Side-chain swaps in a minibinder against a DUF370 protein

An aspartate in a target loop stood out at the edge of an otherwise largely hydrophobic site. The target was a DUF370 domain-containing protein from Bacillota, possibly a single domain of it, and the binder was a helical design of 72 residues. All structures and changes in binding were predicted by computation, and none was confirmed by measurement.

Target sequence: MFLHLGNDKLVPLREVIALFDLTETNAALNNDFLQMAKEAGFMIELTDEPVSCVITDKTIYLSPVSCGTLKARAEKRSWGM

Starting binder: NPPFRALAFESREELLAWIREHPSEEAYREAMEDFRRLFAEAEGDPERQAELFGALVDFMEAWREVMRELAQ

Predicted structure:
């Protein structure tokens, strides 16, 4: 089963650790922590205007798909159907 | 061995030592499952989420460091 992150990117759903909404005031996703992940080489920016952050066991993605949409996809659908 | 506990390490050296003792894909996956659980428990707690994010990046970086050492 896979989660579609937008921009033709699929990740195995079981590898998803957390989803964050970048459009909210959330201290966990402030520039310091995102910059740390980028400098460590774990970040992939799928878009210039991300609205969500998807944390996986290998990579952290900045995604154009809303956090609410990603949560719904993860909870309500199987992509392999 | 007891399960991985994401916030139990007191130093980077202790984390590296644990990884050197458990360099398997299974141990990595178990650590990621622990992080997944902790992030789920931290919903609505931004200070805890920030702590967990930092710990996760530290773990991933330490894991890569040990894997590079073992590949030499």
């Amino acid at each position: 089963m896979f989660l579609h992150l937008g921009n033709d990117k699929l990740v195995p759903l079981r590898e998803v650790i957390a989803l964050f909404d970048l459009t909210e005031t959330n201290a966990a996703l402030n520039n310091d922590f995102l910059q740390m992940a980028k400098e460590a080489g774990f970040m992939i920016e799928l878009t210039d205007e991300p609205v969500s952050c998807v944390i996986t066991d290998k990579t952290i993605y900045l995604s154009p798909v809303s956090c609410g949409t990603l949560k719904a996809r993860a909870e309500k659908r199987s992509w392999g159907m | 061995n007891p399960p991985f506990r994401a916030l139990a390490f007191e130093s980077r050296e202790e984390l590296l030592a644990w990884i050197r003792e458990h360099p398997s894909e299974e141990a990595y996956r178990e650590a990621m499952e622990d992080f997944r659980r902790l992030f789920a428990e931290a919903e609505g707690d931004p200070e805890r989420q920030a702590e967990l994010f930092g710990a996760l990046v530290d773990f991933m970086e330490a894991w890569r460091e040990v894997m590079r050492e073992l590949a030499q």

The binder's third helix faced target I17, A18, F20 and the aspartate, D57, while its fourth ran from target A28 past F33 to F42 and K58. Each mutant was built from and compared with the best design so far, the incumbent. All swaps were in the binder.

The first mutant, P46I, replaced a fourth-helix proline that grazed target N26 and A28. It showed a predicted gain in affinity over the starting design and became the incumbent. The isoleucine only brushed target A27, so the contacts did not explain the gain.

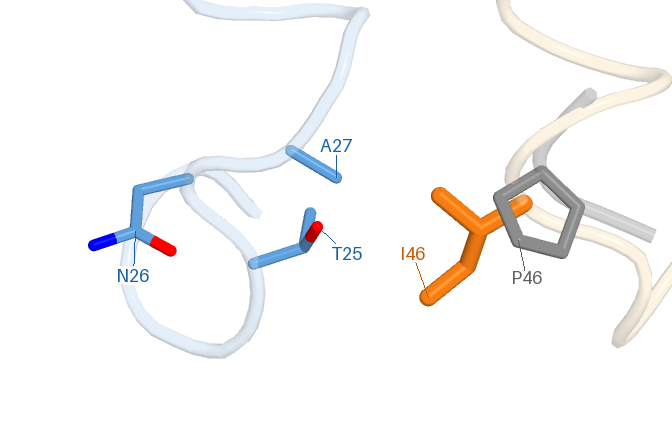
P46I beside target T25, N26 and A27, with the old side chain gray, the new one orange and the target's residues blue. Only one of the repeated predictions is pictured each time, with dashes for its possible hydrogen bonds; the description keeps to bonds found in a majority of the models.

Y28I replaced a third-helix tyrosine hydrogen-bonded to the backbone of target D57. With this swap, predicted affinity fell sharply, and no reliable binding arrangement emerged. A short, branched side chain perhaps could not lie along the loop as the ring had.

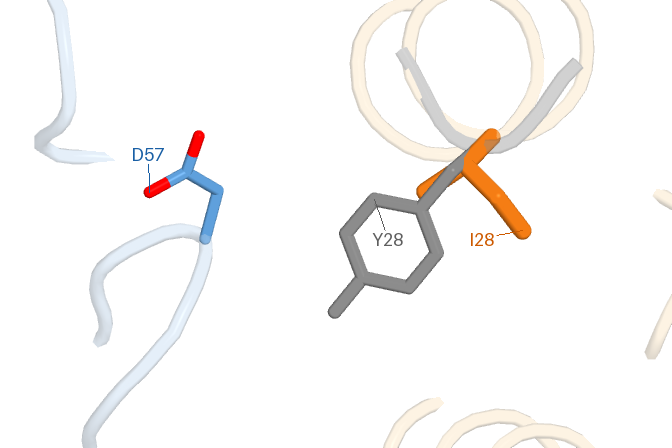
Y28I near target D57, with the mutant laid onto the incumbent's pose.

A50G removed a fourth-helix methyl group that rested against target A28. The mutant far outperformed the incumbent in the prediction and replaced it. The glycine lightly touched target A28 and F33, and binder F53 gained contact with target A37. Losing the methyl probably let the helix settle closer.

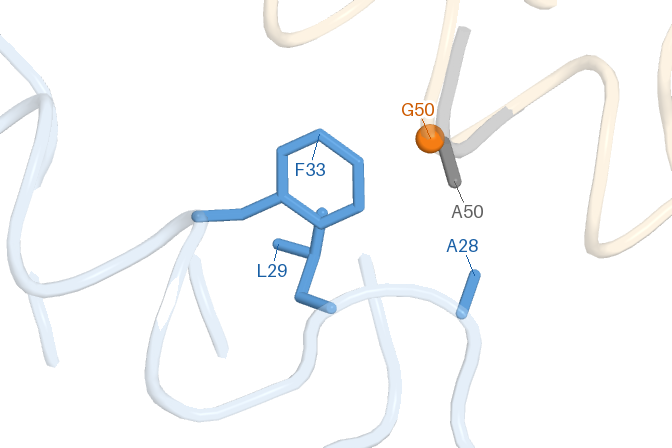
A50G beside target A28, L29 and F33.

F35Y, R36K, F39V and G50S came together. Binder F35 had grazed target I17, R36 had hydrogen-bonded to the backbone of target R14 and V16, F39 had covered target I17, A18 and F20, and G50 had skimmed target A28 and F33. The complex was predicted to be much less stable. Tyrosine and lysine met target I17 and serine met A28, but the lysine made neither hydrogen bond and the valine reached only target A18. Either loss could have mattered.

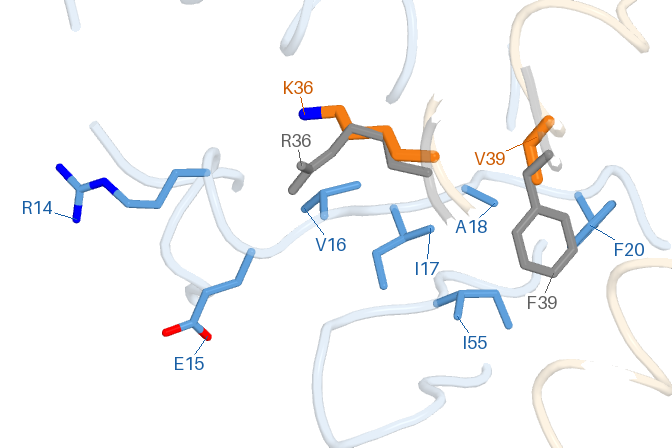
R36K and F39V along target R14 to A18 and F20.

The next mutant combined A40R, I46P and G50M. Binder A40 had no steady contact, I46 by then leaned on target N26 and A28, and G50 lay close to target A28 and F33. Against the incumbent, it showed a large predicted loss of affinity and could not be placed with confidence. Methionine in the tight space at position 50 was a plausible cause, though not an isolated one.

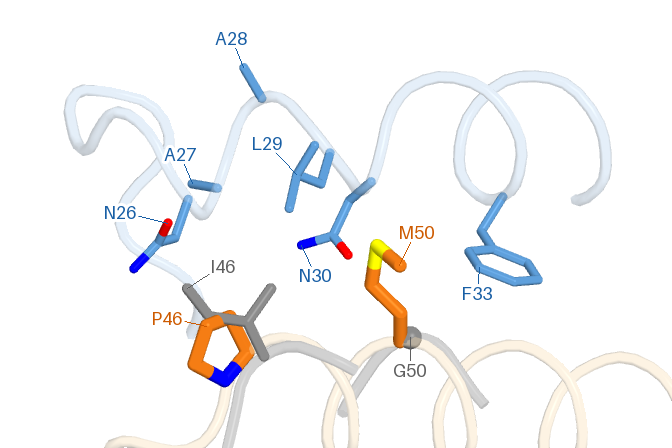
G50M and I46P near target N26 to N30 and F33.

I46P was then paired with F53L and M60W, all in the fourth helix. Binder I46 had touched target N26 and A28, F53 had sat among target L29, F33, A37, I55 and I60, and M60 had met target F42 and K58. Predicted affinity rose, and all three swaps were kept, restoring the original proline. The leucine nestled against target F20, A28, F33 and I55. The tryptophan spanned target F42 and D57 to I60 and hydrogen-bonded to the D57 backbone. A broad ring with an NH donor seemed well suited to that loop, although the credit could not be divided.

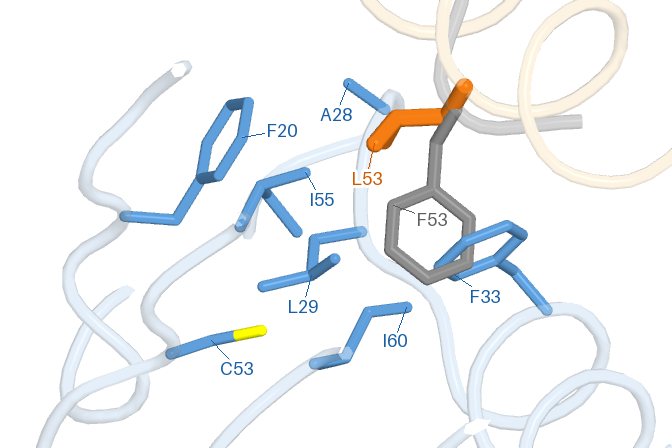
F53L among target F20, A28, L29, F33, I55 and I60.

Y28R, D34E, A40R and W60M changed both binder residues that hydrogen-bonded to the backbone of target D57, Y28 and W60, plus two without steady contacts. This mutant was predicted to underperform the incumbent. Binder R28 formed a salt bridge with target D57 but lay near the like charge of target K58, and the methionine retained only target F42 and K58. The salt bridge apparently did not repay the lost contacts.

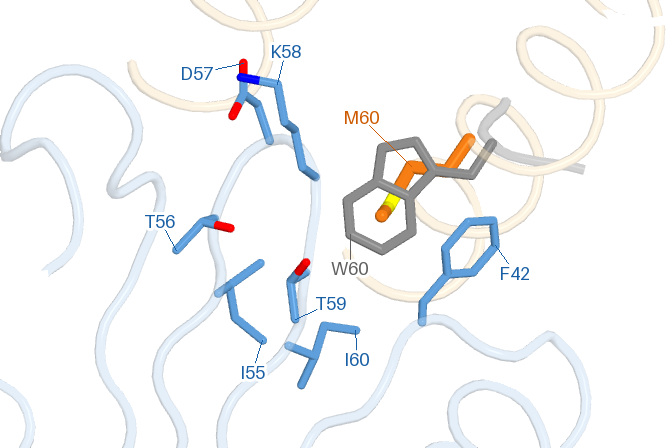
W60M beside target F42 and I55 to I60.

A8G, Y28F, E47A and E61K followed. Binder A8 and E47 had no steady contacts, Y28 held its hydrogen bond to target D57, and E61 lay against target F42. The modelled complex became more stable, and this mutant took over as incumbent. The phenylalanine lay along target D57 and K58, the lysine kept target F42, and binder R36 gained contact with target V16. Positions 8 and 47 stayed clear of the target. No swap could be singled out, but the tyrosine hydroxyl was evidently dispensable here.

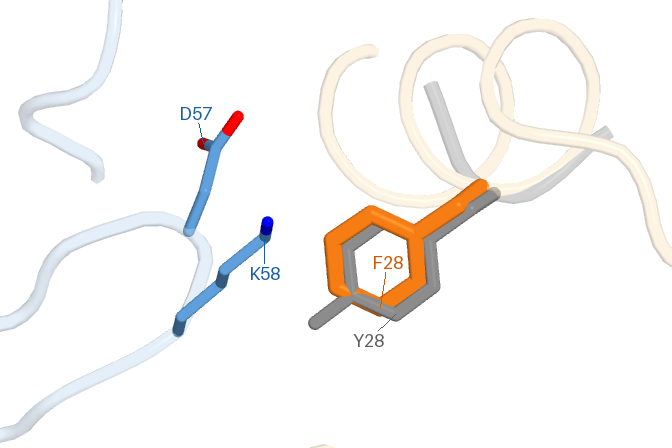
Y28F beside target D57 and K58.

F28Y, R36Y and L53I altered three interface residues. Binder F28 had rested on target D57 and K58, and L53 in the patch around target F33. R36 had hydrogen-bonded to the backbone of target R14 and E15 and formed a salt bridge with target D57. The mutant showed a steep predicted loss of affinity and had no dependable placement. Since tyrosine had served at position 28 before, the lost arginine or the differently branched isoleucine seemed likelier causes.

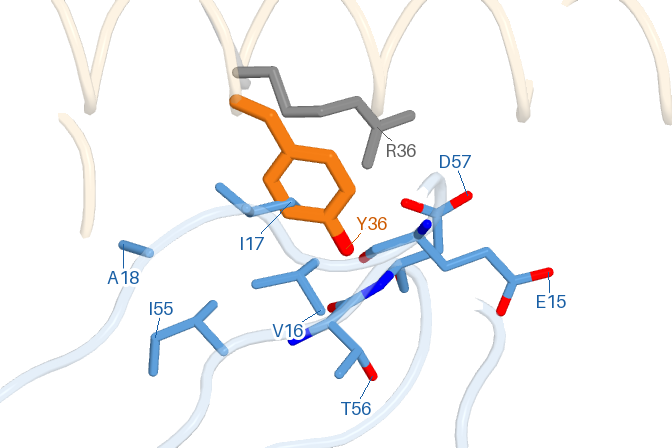
R36Y near target E15 to A18 and D57, with the mutant laid onto the incumbent's pose.

P3E, G8A and I19L, all away from the interface, accompanied W60L, which removed the ring spanning target F42 and the D57 loop. When these went in, predicted affinity dropped steeply. The leucine touched only target F42, while binder F28 lost target K58 and binder R36 lost target E15. As the only swap at the interface, W60L was the likeliest cause.

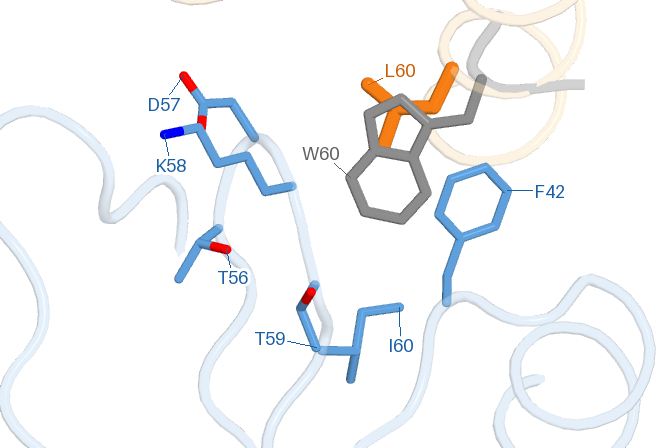
W60L beside target F42 and T56 to I60.

W60L recurred with F39H, Q49L and L56P. Besides the tryptophan's hold on the loop, binder F39 had covered target I17 and A18, Q49 had touched target F20, and L56 had grazed target I17 and I55. The mutant was predicted to fall far short of the incumbent, with no trustworthy binding arrangement. A proline within the fourth helix may have distorted it, compounding the loss of the tryptophan.

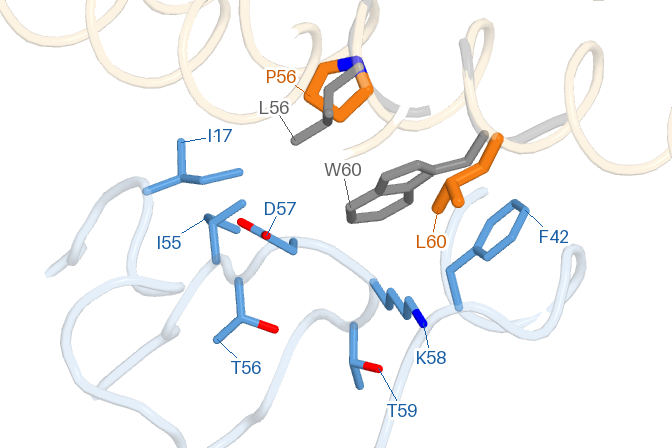
W60L and L56P near target I17, F42 and I55 to T59, with the mutant laid onto the incumbent's pose.

K61T shortened a side chain that lay against target F42. The complex was predicted to be about as stable as before, and the incumbent stayed. The threonine only brushed target F42, suggesting that this contact contributed little.

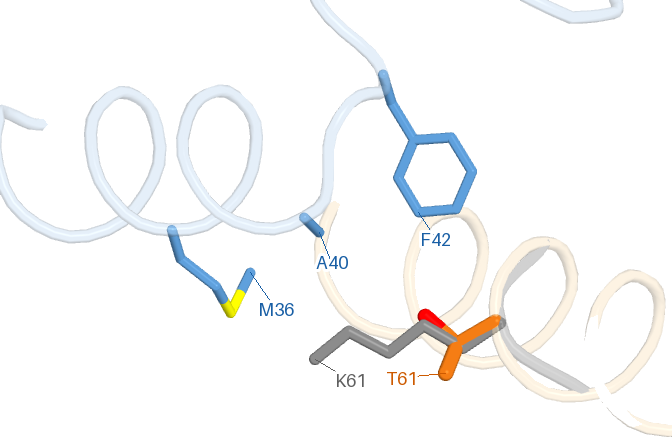
K61T near target M36, A40 and F42.

F35M replaced a ring that grazed target I17. Compared with the incumbent, the mutant showed essentially no change in predicted affinity and was not kept. The flexible methionine met target I17 more fully, to no evident benefit.

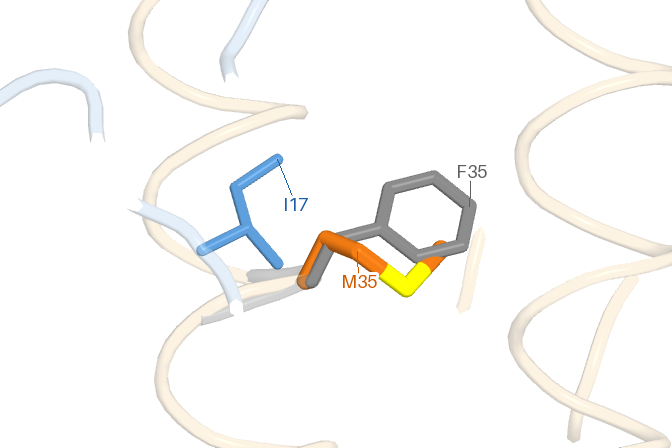
F35M beside target I17.

R36E, F39R and V57L came next. Binder R36 had tied target R14, E15 and D57 together, F39 had covered target I17 and A18, and V57 had sat against target F33, M36 and F42. Predicted affinity fell heavily, and the binder adopted a different pose. The glutamate made no steady contact, the new arginine paired with target D32, and the leucine kept only target M36. Reversing a charge near target D57 and putting another on a hydrophobic strand probably disfavored the original arrangement.

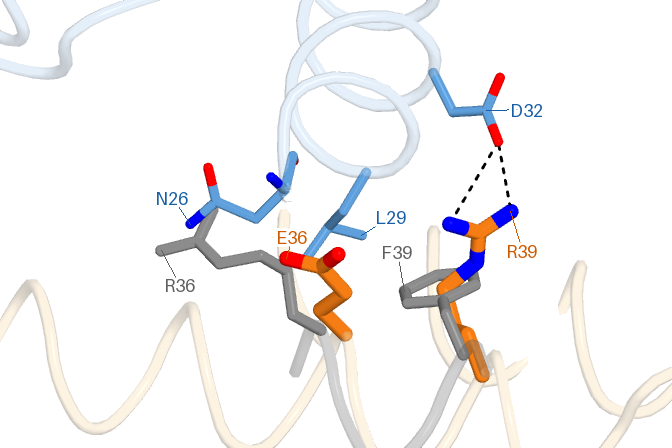
R36E and F39R with target N26, L29 and D32, with the incumbent laid onto the new pose.

L53F, W60M and K61E restored three starting residues. Binder L53 had contacted target F20, A28, F33 and I55, W60 the D57 loop, and K61 target F42. The mutant was computed to underperform the incumbent by a wide margin and could not be placed reliably. These residues had worked together earlier, so their effect apparently depended on the rest of the binder.

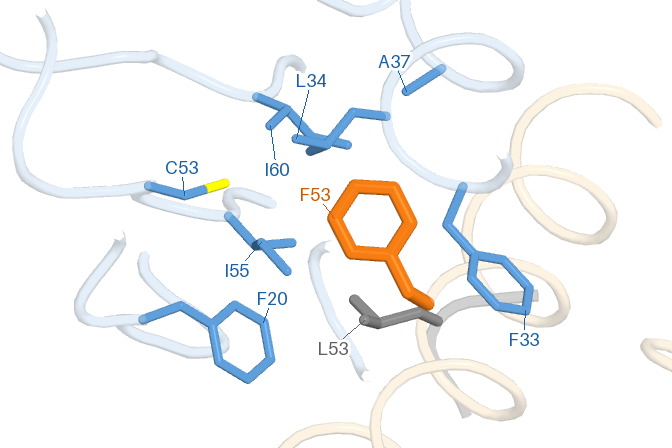
L53F near target F20, F33, L34, A37, I55 and I60.

L53F alone enlarged the leucine seated among target F20, A28, F33 and I55. The complex was predicted to be far less stable. The binder shifted, placing the phenylalanine against target F42 and D57 to I60, where binder W60 had been. The ring may no longer have fitted its old place in this background, though crowding by the tryptophan could not explain the preceding result.

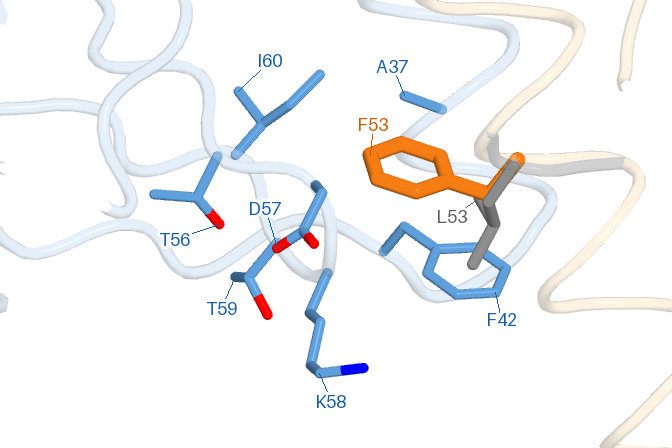
L53F against target F42 and T56 to I60, with the incumbent laid onto the new pose.

F28R, Q49M, G54K and W60M replaced both binder rings on the D57 loop, a glutamine touching target F20 and a glycine skimming target F33. The mutant showed a large predicted loss of affinity. Binder M49 reached target F20 and A28, and K54 met target M36. The arginine again paired with target D57 close to K58, the methionine at 60 made no hydrogen bond, and binder R36 lost target E15 and V16. A looser grip on the loop was a likely contributor.

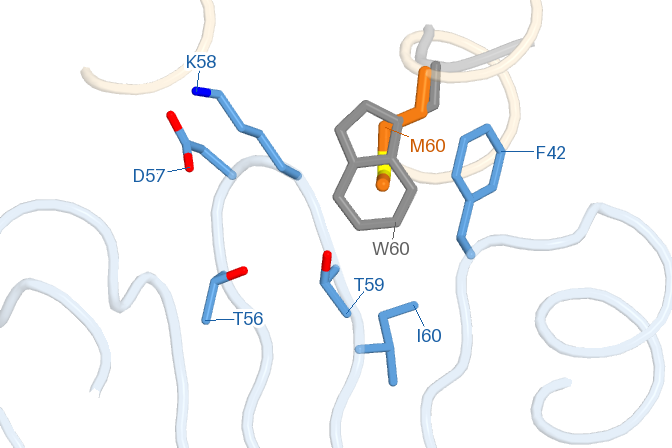
W60M beside target F42 and T56 to I60.

E33I, G50A, V57A and R64E were combined. Binder E33 had grazed target R14, G50 had skimmed target A28, V57 had met target F33, M36 and F42, and R64 had hydrogen-bonded to the backbone of target A40. With these swaps, predicted affinity fell sharply. The isoleucine made no steady contact, A57 kept only target M36, and E64 touched target F42 without the hydrogen bond. The restored methyl at position 50 pressed on target A28. Several losses probably added up.

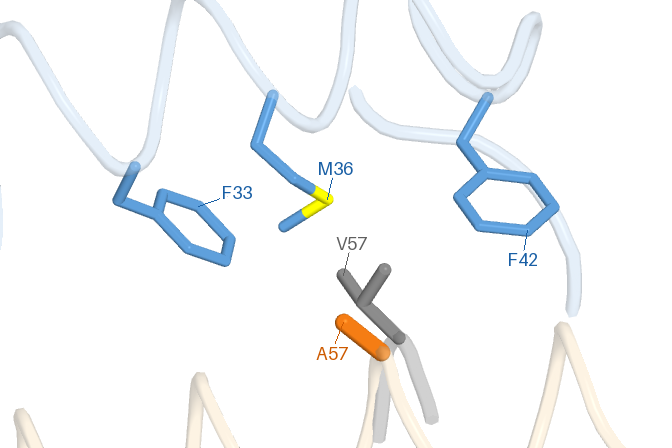
V57A near target F33, M36 and F42.

The best design overall was the eighth mutant, carrying A8G, Y28F, E47A, A50G, F53L, M60W and E61K relative to the start. It was predicted to bind far better than the starting design, with a confidently modelled interface.

Final binder: NPPFRALGFESREELLAWIREHPSEEAFREAMEDFRRLFAEAEGDPARQGELLGALVDFWKAWREVMRELAQ

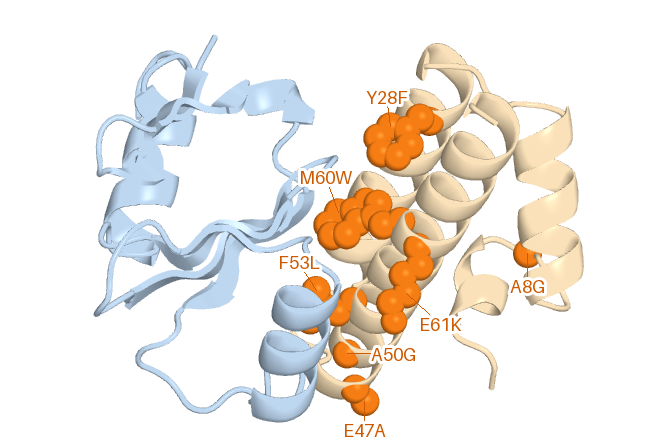
The final complex, with the target pale blue, the binder pale orange and side chains that differ from the start as orange spheres.

The predictions favored aromatic rings against the target's D57 loop: phenylalanine at binder position 28, and tryptophan at 60, which also reached target F42 and hydrogen-bonded to the loop backbone. On the hydrophobic face they favored glycine at 50 beside target A28, leucine at 53 against target F33 and I55, valine at 57 against target M36, and phenylalanine at 39 over target I17 and A18. Binder arginines anchored the edges, R36 at target R14, E15 and D57, and R64 at the backbone of target A40.

Single swaps supported the choices at binder positions 50 and 53 and argued against isoleucine at 28, while the other preferences rested on combined swaps. Positions 35 and 61 tolerated change. The predictions disfavored any side chain at 50, phenylalanine at 53 in the final background, smaller residues at 60, arginine at 28 beside target K58, loss of the anchoring arginines, and proline in the middle of the fourth helix.